# Point mutations in a minibinder against a flavin reductase-like protein

The target is a flavin reductase-like domain-containing protein from Streptomycetaceae. Its binding site combines a helix, a neighbouring strand and nearby loops.

Target sequence: MTASTASAAQQTRLARSDGPHGPHGSALRAAFAQLPTGVTVVTTTTAAGPAGATASAVCSLSLEPPLVLLGIGARSQTLERILDSGRFLVNVLPVGASATASAFAAPGTSPEARFTSVPSVPHHPYEGLPALDEALAWVACSVHRTYPGGDHVIVIGHVDHCRHGEGQPLVRHAGRYRRLA

Starting minibinder, 65 residues: MNFSFMDIPELKELIRIYQGALREQIEKSGGNPSPGQQEEIDRYKRIIRNAKAELRKKEREAARQ

Folding the sequences together gives this model.
């Protein structure tokens, strides 16, 4: 076999990693596990009480107007609550908050129950939204617009108010919660 | 869920996602869902119903323009 055969074997590996519509989900997950991200909990409140979910698909999008981008699963109960209230708060988590991050990511729990599961998560209102006491930053948003994002919804939030404190961030990398440096 | 933030293509995509999720959940339950599984099935049905209603409303508004 020639160099074409070796290229064909190489192309076969690439084809198994990439289908006609992109890479297989497990390959994409493995690749993006190498990208360190900050960890947030996105919170809101409705008549049913405070609600929240762990989110890493969060970034500053624009300074003028002040916008954030949130990617959240299309089937998320927290998305349902955010759209019902029209508002959400981004709580940037500090190092040492991995238990909080895990609690708000736990499958099979309601977004409200996560606040009182184990352990109870201290929080106080910020701009009428449940602000986690331990957070490094709080970014209060009104839902501005949504866009389709495959199995997620892209939520664009207008930043109405924000604050920050001091501390080191919680980081997600290689499937684990880590500290910065 | 307040679907008013969503346009017509977005509503159509959301409906397809939830219809798929509903079929998968019914299949997983084997026709005999636990109370938790039934709660999720009911939630998916409600979302689909309400999203379709909003989609029809937006389609009527677009047809008048």
């Amino acid at each position: 076999m020639t160099a074409s055969t070796a290229s064909a074997a190489q192309q076969t590996r690439l084809a198994r990693s990439d289908g006609p519509h992109g890479p297989h989900g497990s390959a994409l997950r493995a690749a993006f596990a190498q990208l360190p991200t900050g960890v947030t909990v996105v919170t809101t409140t409705t008549a049913a009480g405070p609600a929240g979910a762990t989110a890493s698909a969060v970034c500053s999008l624009s300074l003028e107007p002040p916008l954030v981008l949130l990617g959240i699963g299309a089937r998320s109960q927290t998305l349902e609550r955010i759209l019902d209230s029209g508002r959400f708060l981004v709580n940037v988590l500090p190092v040492g908050a991995s238990a909080t991050a895990s609690a708000f990511a736990a499958p099979g729990t309601s977004p409200e129950a996560r606040f009182t599961s184990v352990p109870s998560v201290p929080h106080h209102p910020y701009e009428g939204l449940p602000a986690l006491d331990e957070a490094l930053a709080w970014v209060a948003c009104s839902v501005h617009r949504t866009y389709p994002g495959g199995d997620h919804v892209i939520v664009i939030g207008h930043v109405d108010h924000c604050r920050h404190g001091e501390g080191q961030p919680l980081v997600r990398h290689a499937g684990r919660y880590r500290r910065l440096a | 869920m307040n679907f008013s933030f969503m346009d017509i293509p977005e509503l159509k995509e959301l409906i397809r996602i939830y219809q798929g999720a509903l079929r998968e959940q019914i299949e997983k339950s084997g026709g005999n869902p636990s109370p938790g599984q039934q709660e999720e099935i009911d939630r998916y049905k409600r979302i689909i119903r309400n999203a379709k209603a909003e989609l029809r409303k937006k389609e009527r508004e677009a047809a008048r323009q």

Binder Met1 and Asn2 sit on the target helix around Leu83 and Asp84, while binder Phe5, Asp7 and Glu10 follow the target strand from Val143 to Pro148. Both binder helices meet the target loop at Arg75.

All structures, and all verdicts on whether binding improves, suffers or holds, are computed rather than measured. Each mutant is made from the incumbent, the best design so far, and compared with it. Mutations are always in the binder.

## Glutamate 10 to aspartate

This mutant ranks about level with the start, which stays the incumbent. In the first helix, Glu10 hydrogen-bonds to target Thr146 and the Tyr147 backbone, whereas the shorter aspartate reaches only Pro148. New contacts from binder Phe5 and Met6 to the strand may compensate.

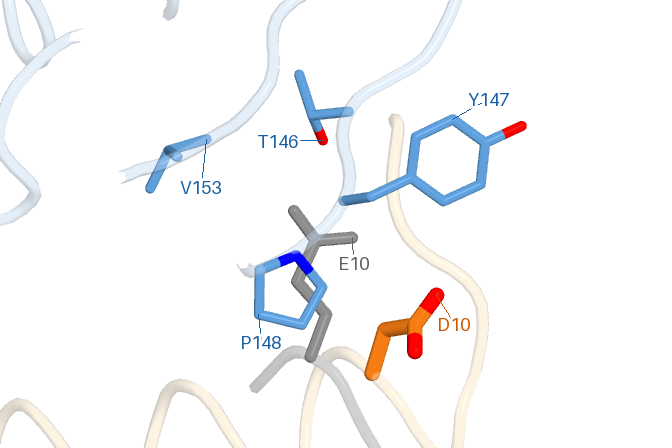
Glutamate 10 (gray) to aspartate (orange), with target Thr146, Tyr147, Pro148 and Val153 in blue. Only one of the repeated predictions is pictured each time, with dashes for its possible hydrogen bonds; the text counts only contacts that most of the models share.

## Phenylalanine 5 to tyrosine

Tyrosine ranks better and is carried forward. Either residue at this loop position rests against target Leu83 and Val143 and makes a backbone hydrogen bond to Thr146, so the contacts do not explain why the added hydroxyl helps.

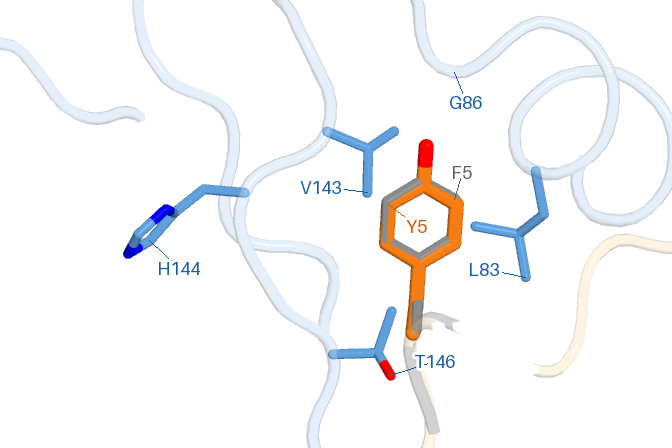
Phenylalanine 5 to tyrosine, near target Leu83, Val143 and Thr146.

## Leucine 14 to serine

The serine mutant scores far below the incumbent. Leu14, in the first helix, only grazes target Ala74 and Val153, yet the mutant cannot be placed reliably on the target. Such light contacts do not account for so large a drop.

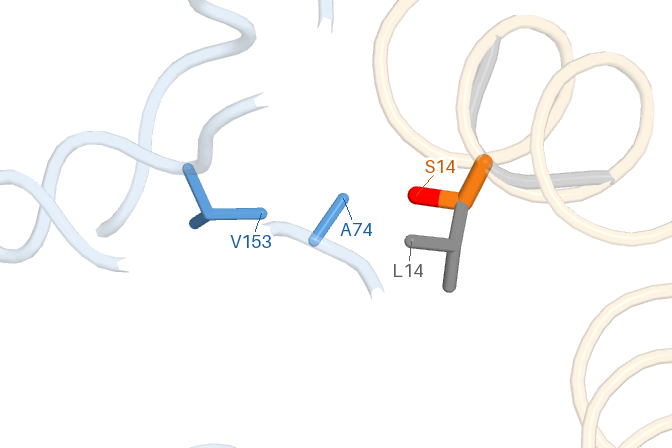
Leucine 14 to serine, overlaid on the earlier pose, with target Ala74 and Val153.

## Tyrosine 44 to leucine

Leucine comes out behind in the prediction. From the second helix, Tyr44 brushes target Arg75, while leucine keeps no consistent contact. A polar aromatic side chain may suit the arginine better than a shorter aliphatic one.

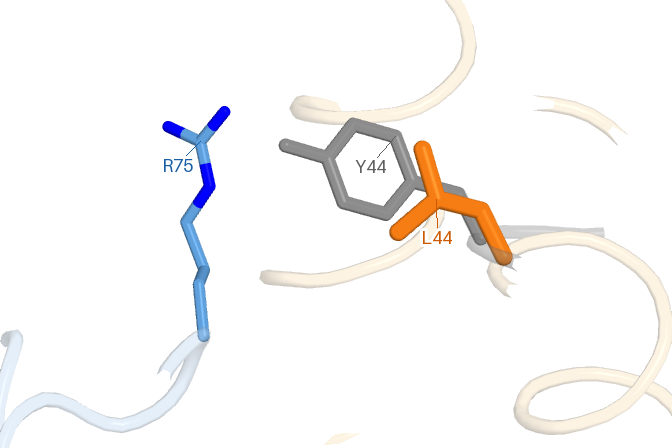
Tyrosine 44 to leucine, beside target Arg75.

## Methionine 1 to arginine

This mutation is predicted to be very damaging. Met1 lies against target Glu80 and Leu83, with its backbone hydrogen-bonded to Asp84; with arginine, the binder's placement is uncertain. Despite the acidic neighbours, covering the leucine may matter more than adding positive charge.

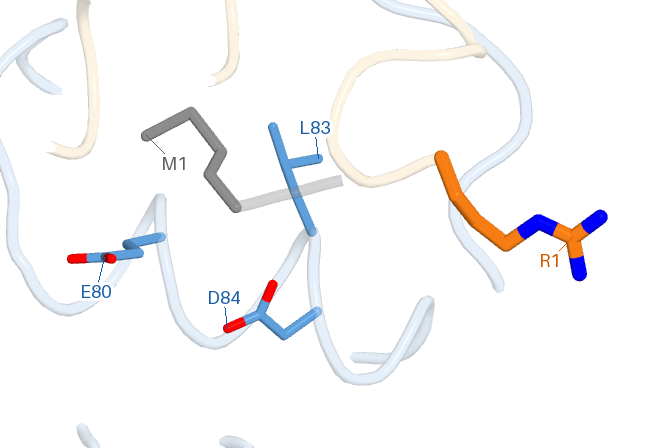
Methionine 1 to arginine, overlaid on the earlier pose, with target Glu80, Leu83 and Asp84.

## Alanine 21 to phenylalanine

Phenylalanine comes out ahead and joins Tyr5 in the incumbent. Ala21, in the first helix, meets only target Arg75, but the ring also reaches Ala74, plausibly covering the loop more fully. Binder Tyr5 also gains contacts with target Arg145 and Thr146, while binder Glu10 lets go of Thr146, so the benefit may not be purely local.

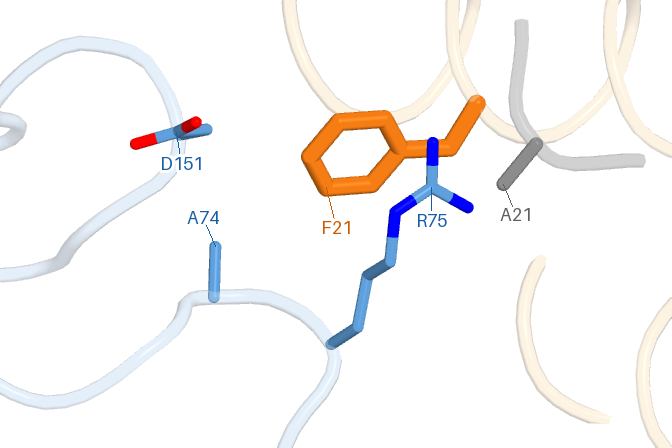
Alanine 21 to phenylalanine, with target Ala74, Arg75 and Asp151.

## Isoleucine 17 to arginine

Arginine ranks far worse. Ile17, in the first helix, contacts target Gly150, and arginine keeps that contact while adding a hydrogen bond to the glycine's backbone. The contacts leave the loss unexplained, though partly burying a charge could cost more than the bond returns.

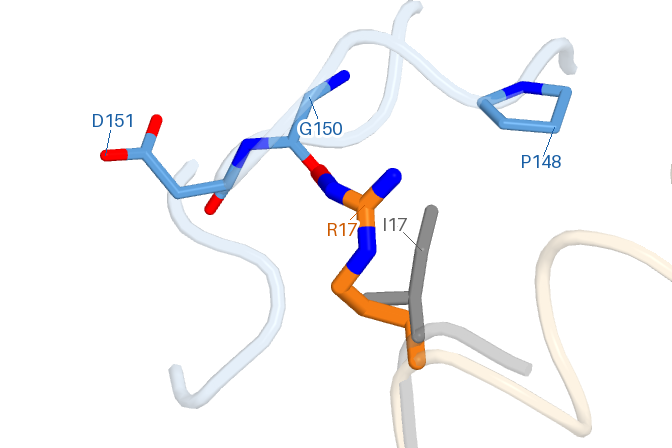
Isoleucine 17 to arginine, with target Pro148, Gly150 and Asp151.

## Methionine 1 to lysine

Lysine falls far behind the incumbent in the prediction. Methionine's contacts with target Leu79, Glu80, Leu83 and Asp84 vanish, and lysine finds no lasting partner. The binder shifts, with its Tyr5 leaving target Arg145 and Thr146. Together with the arginine mutant, this suggests that Met1 is a hydrophobic anchor which a positive side chain cannot replace.

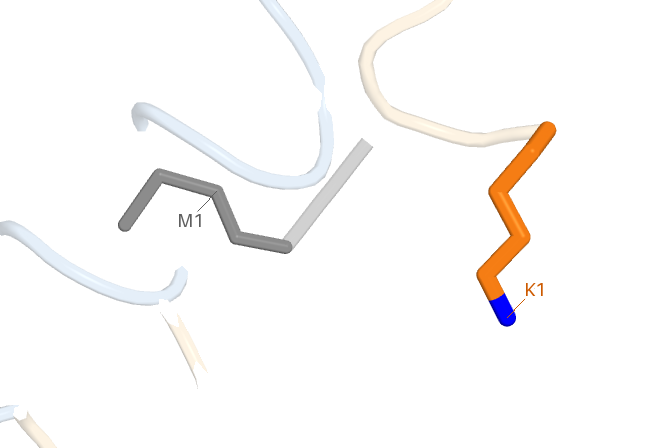
Methionine 1 to lysine, with the old binder overlaid on the new pose.

## Asparagine 2 to isoleucine

The prediction finds isoleucine highly damaging. It touches target Leu83 but loses the hydrogen bond from the Asn2 backbone to target Asp84, and binder Tyr5 loses its hold on Leu83 and Thr146. A beta-branched residue may disfavour the loop shape that these contacts need.

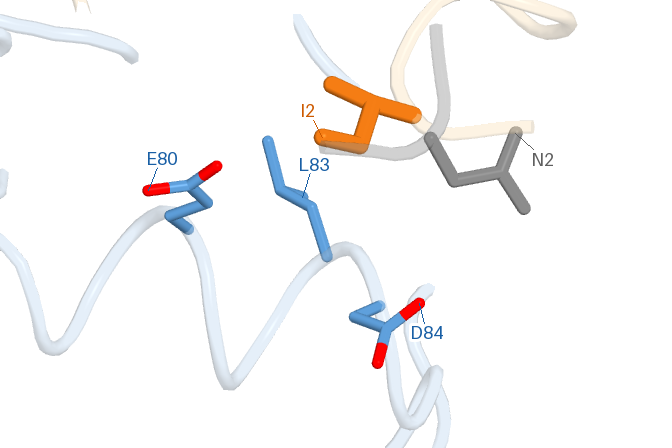
Asparagine 2 to isoleucine, with target Glu80, Leu83 and Asp84.

## Aspartate 7 to tyrosine

Tyrosine is predicted to be tolerated, and the incumbent is unchanged. The salt bridge from this loop position to target Arg145 gives way to a hydrogen bond with it and packing against Arg145 and Tyr147. That looks like an even trade.

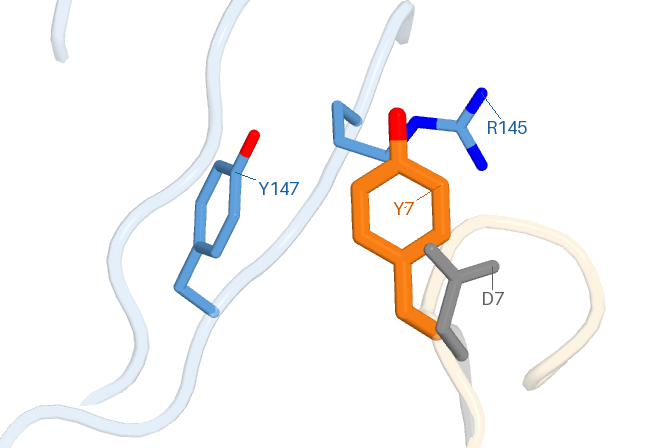
Aspartate 7 to tyrosine, beside target Arg145 and Tyr147.

## Leucine 14 to serine, with phenylalanine at 21

This mutant scores far above the incumbent and replaces it. Leucine lightly touches target Pro148 and Val153, serine only skims Pro148, and binder Asn2 regains contact with target Leu83. These small changes hardly explain the gain.

The same mutation ranks far worse with alanine at 21, the only sequence difference between the two backgrounds. Phe21 may steady the pose enough for a smaller residue at 14 to pay off.

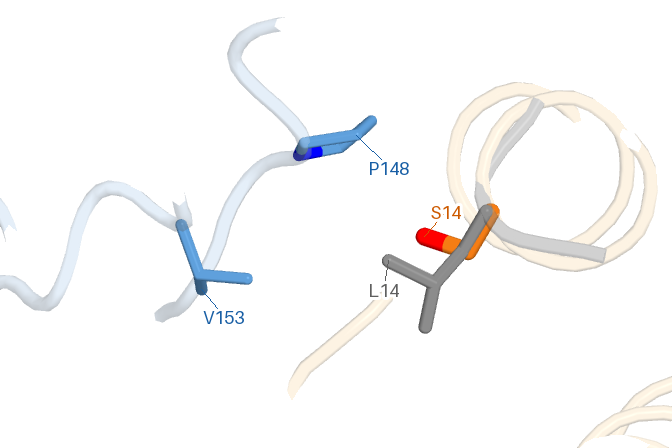
Leucine 14 to serine, with target Pro148 and Val153.

## Glutamine 25 to glutamate

Glutamate makes no real difference to the ranking and is not kept. Gln25, in the first helix, has only a glancing contact with target Arg75. Glutamate forms no stable contact despite its complementary charge, suggesting a peripheral position.

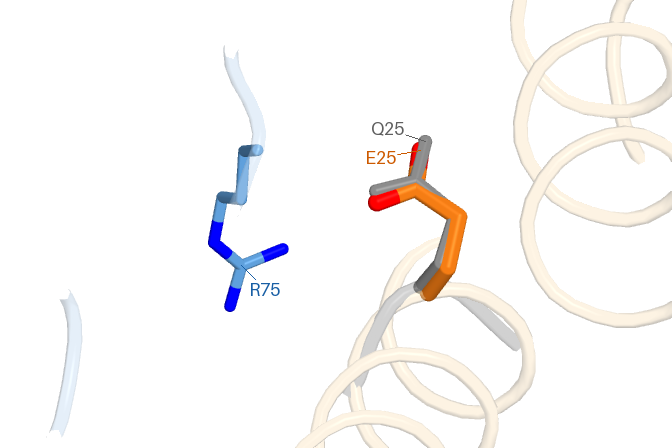
Glutamine 25 to glutamate, near target Arg75.

## Arginine 43 to proline

With proline, the design ranks far worse. Arg43 hydrogen-bonds to the target Arg75 backbone, leans on Gln77 and forms a salt bridge with Glu80, whereas the mutant has no dependable binding mode. Proline cannot make those polar interactions and may also distort the second helix; this mutant cannot separate the two effects.

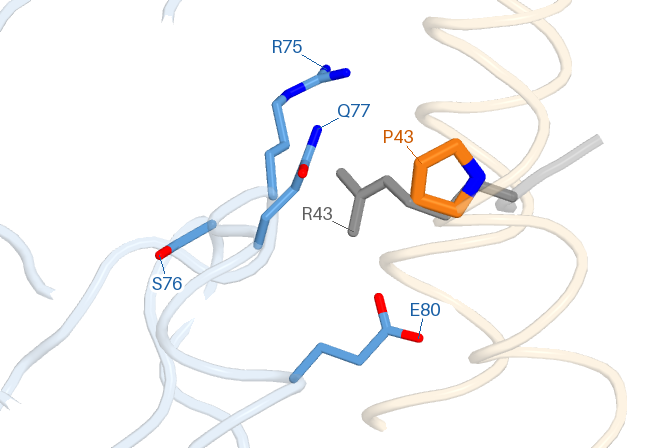
Arginine 43 to proline, overlaid on the earlier pose, with target Arg75, Ser76, Gln77 and Glu80.

## Asparagine 2 to tyrosine

Tyrosine scores far below asparagine. It rests against target Asp84 but gives up the backbone hydrogen bond to that residue and the contact with Leu83. Both replacements at position 2 lose this bond, hinting that the compact asparagine helps position the backbone.

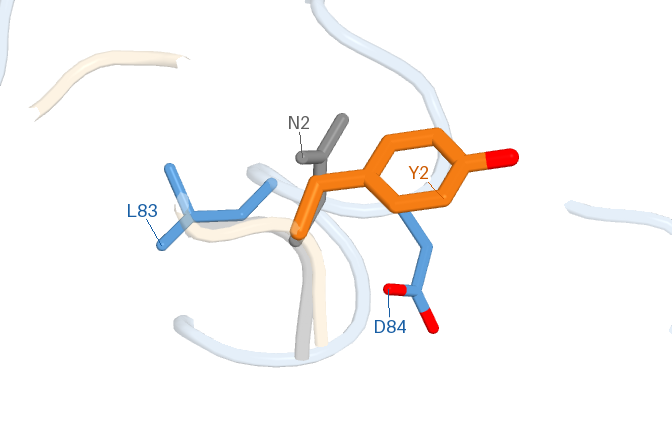
Asparagine 2 to tyrosine, with target Leu83 and Asp84.

## Serine 14 to tryptophan

Tryptophan comes out far behind. It makes fuller contact than serine, meeting target Pro148 and Val153, but binder Asn2 loses target Leu83 and Asp84, and binder Tyr5 loses target Arg145. The bulky ring may push the N-terminal loop out of place.

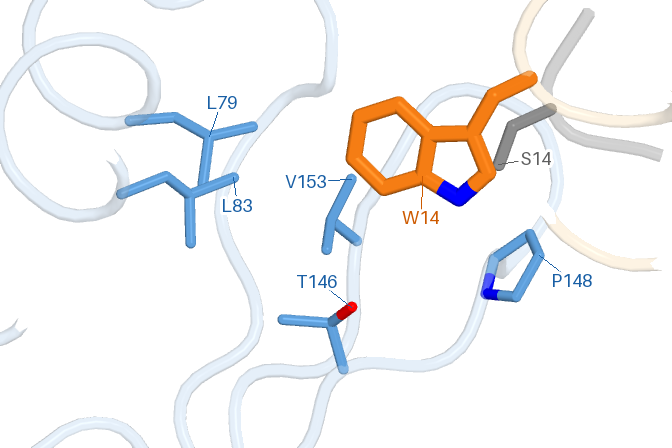
Serine 14 to tryptophan, with target Leu79, Leu83, Thr146, Pro148 and Val153.

## The final design

The overall best design carries phenylalanine 5 to tyrosine, alanine 21 to phenylalanine and leucine 14 to serine. It ranks far better than the start, and its interface is predicted with confidence.

Final sequence: MNFSYMDIPELKESIRIYQGFLREQIEKSGGNPSPGQQEEIDRYKRIIRNAKAELRKKEREAARQ

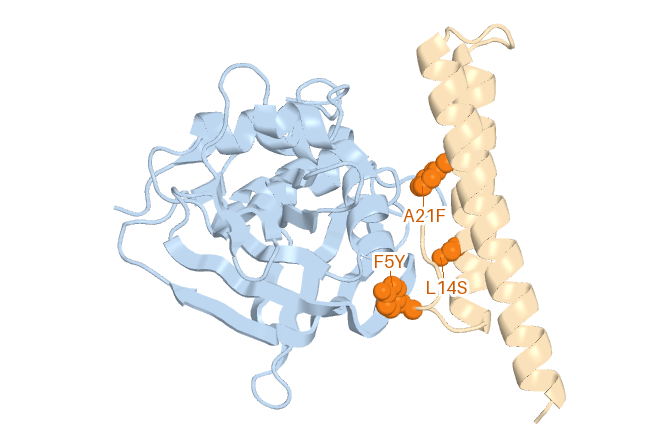
The final complex, with the target pale blue, the binder pale orange and the changed side chains as orange spheres.

## What this target wants from a binder

On the target helix, the predictions favour hydrophobic methionine at binder position 1, covering Leu79 and Leu83, and asparagine at 2, with its backbone bonded to Asp84. They prefer tyrosine at 5, bridging that helix and the strand. The strand appears more forgiving, accepting aspartate or tyrosine at binder position 7 and either acidic residue at 10.

Around target Ala74 and Arg75, the predictions favour aromatic side chains at binder positions 21 and 44, with binder Arg43 linking this loop to target Glu80. Binder Tyr18 and Glu24 also engage the loop in the final model, but neither is varied. Serine is preferred at 14, though only in the background containing Phe21.

The predictions argue against positive side chains at 1, arginine in place of Ile17, isoleucine or tyrosine at 2, tryptophan at 14 and proline at 43. Extra local contact is no guarantee of better predicted binding, especially when the N-terminal loop loses its hold.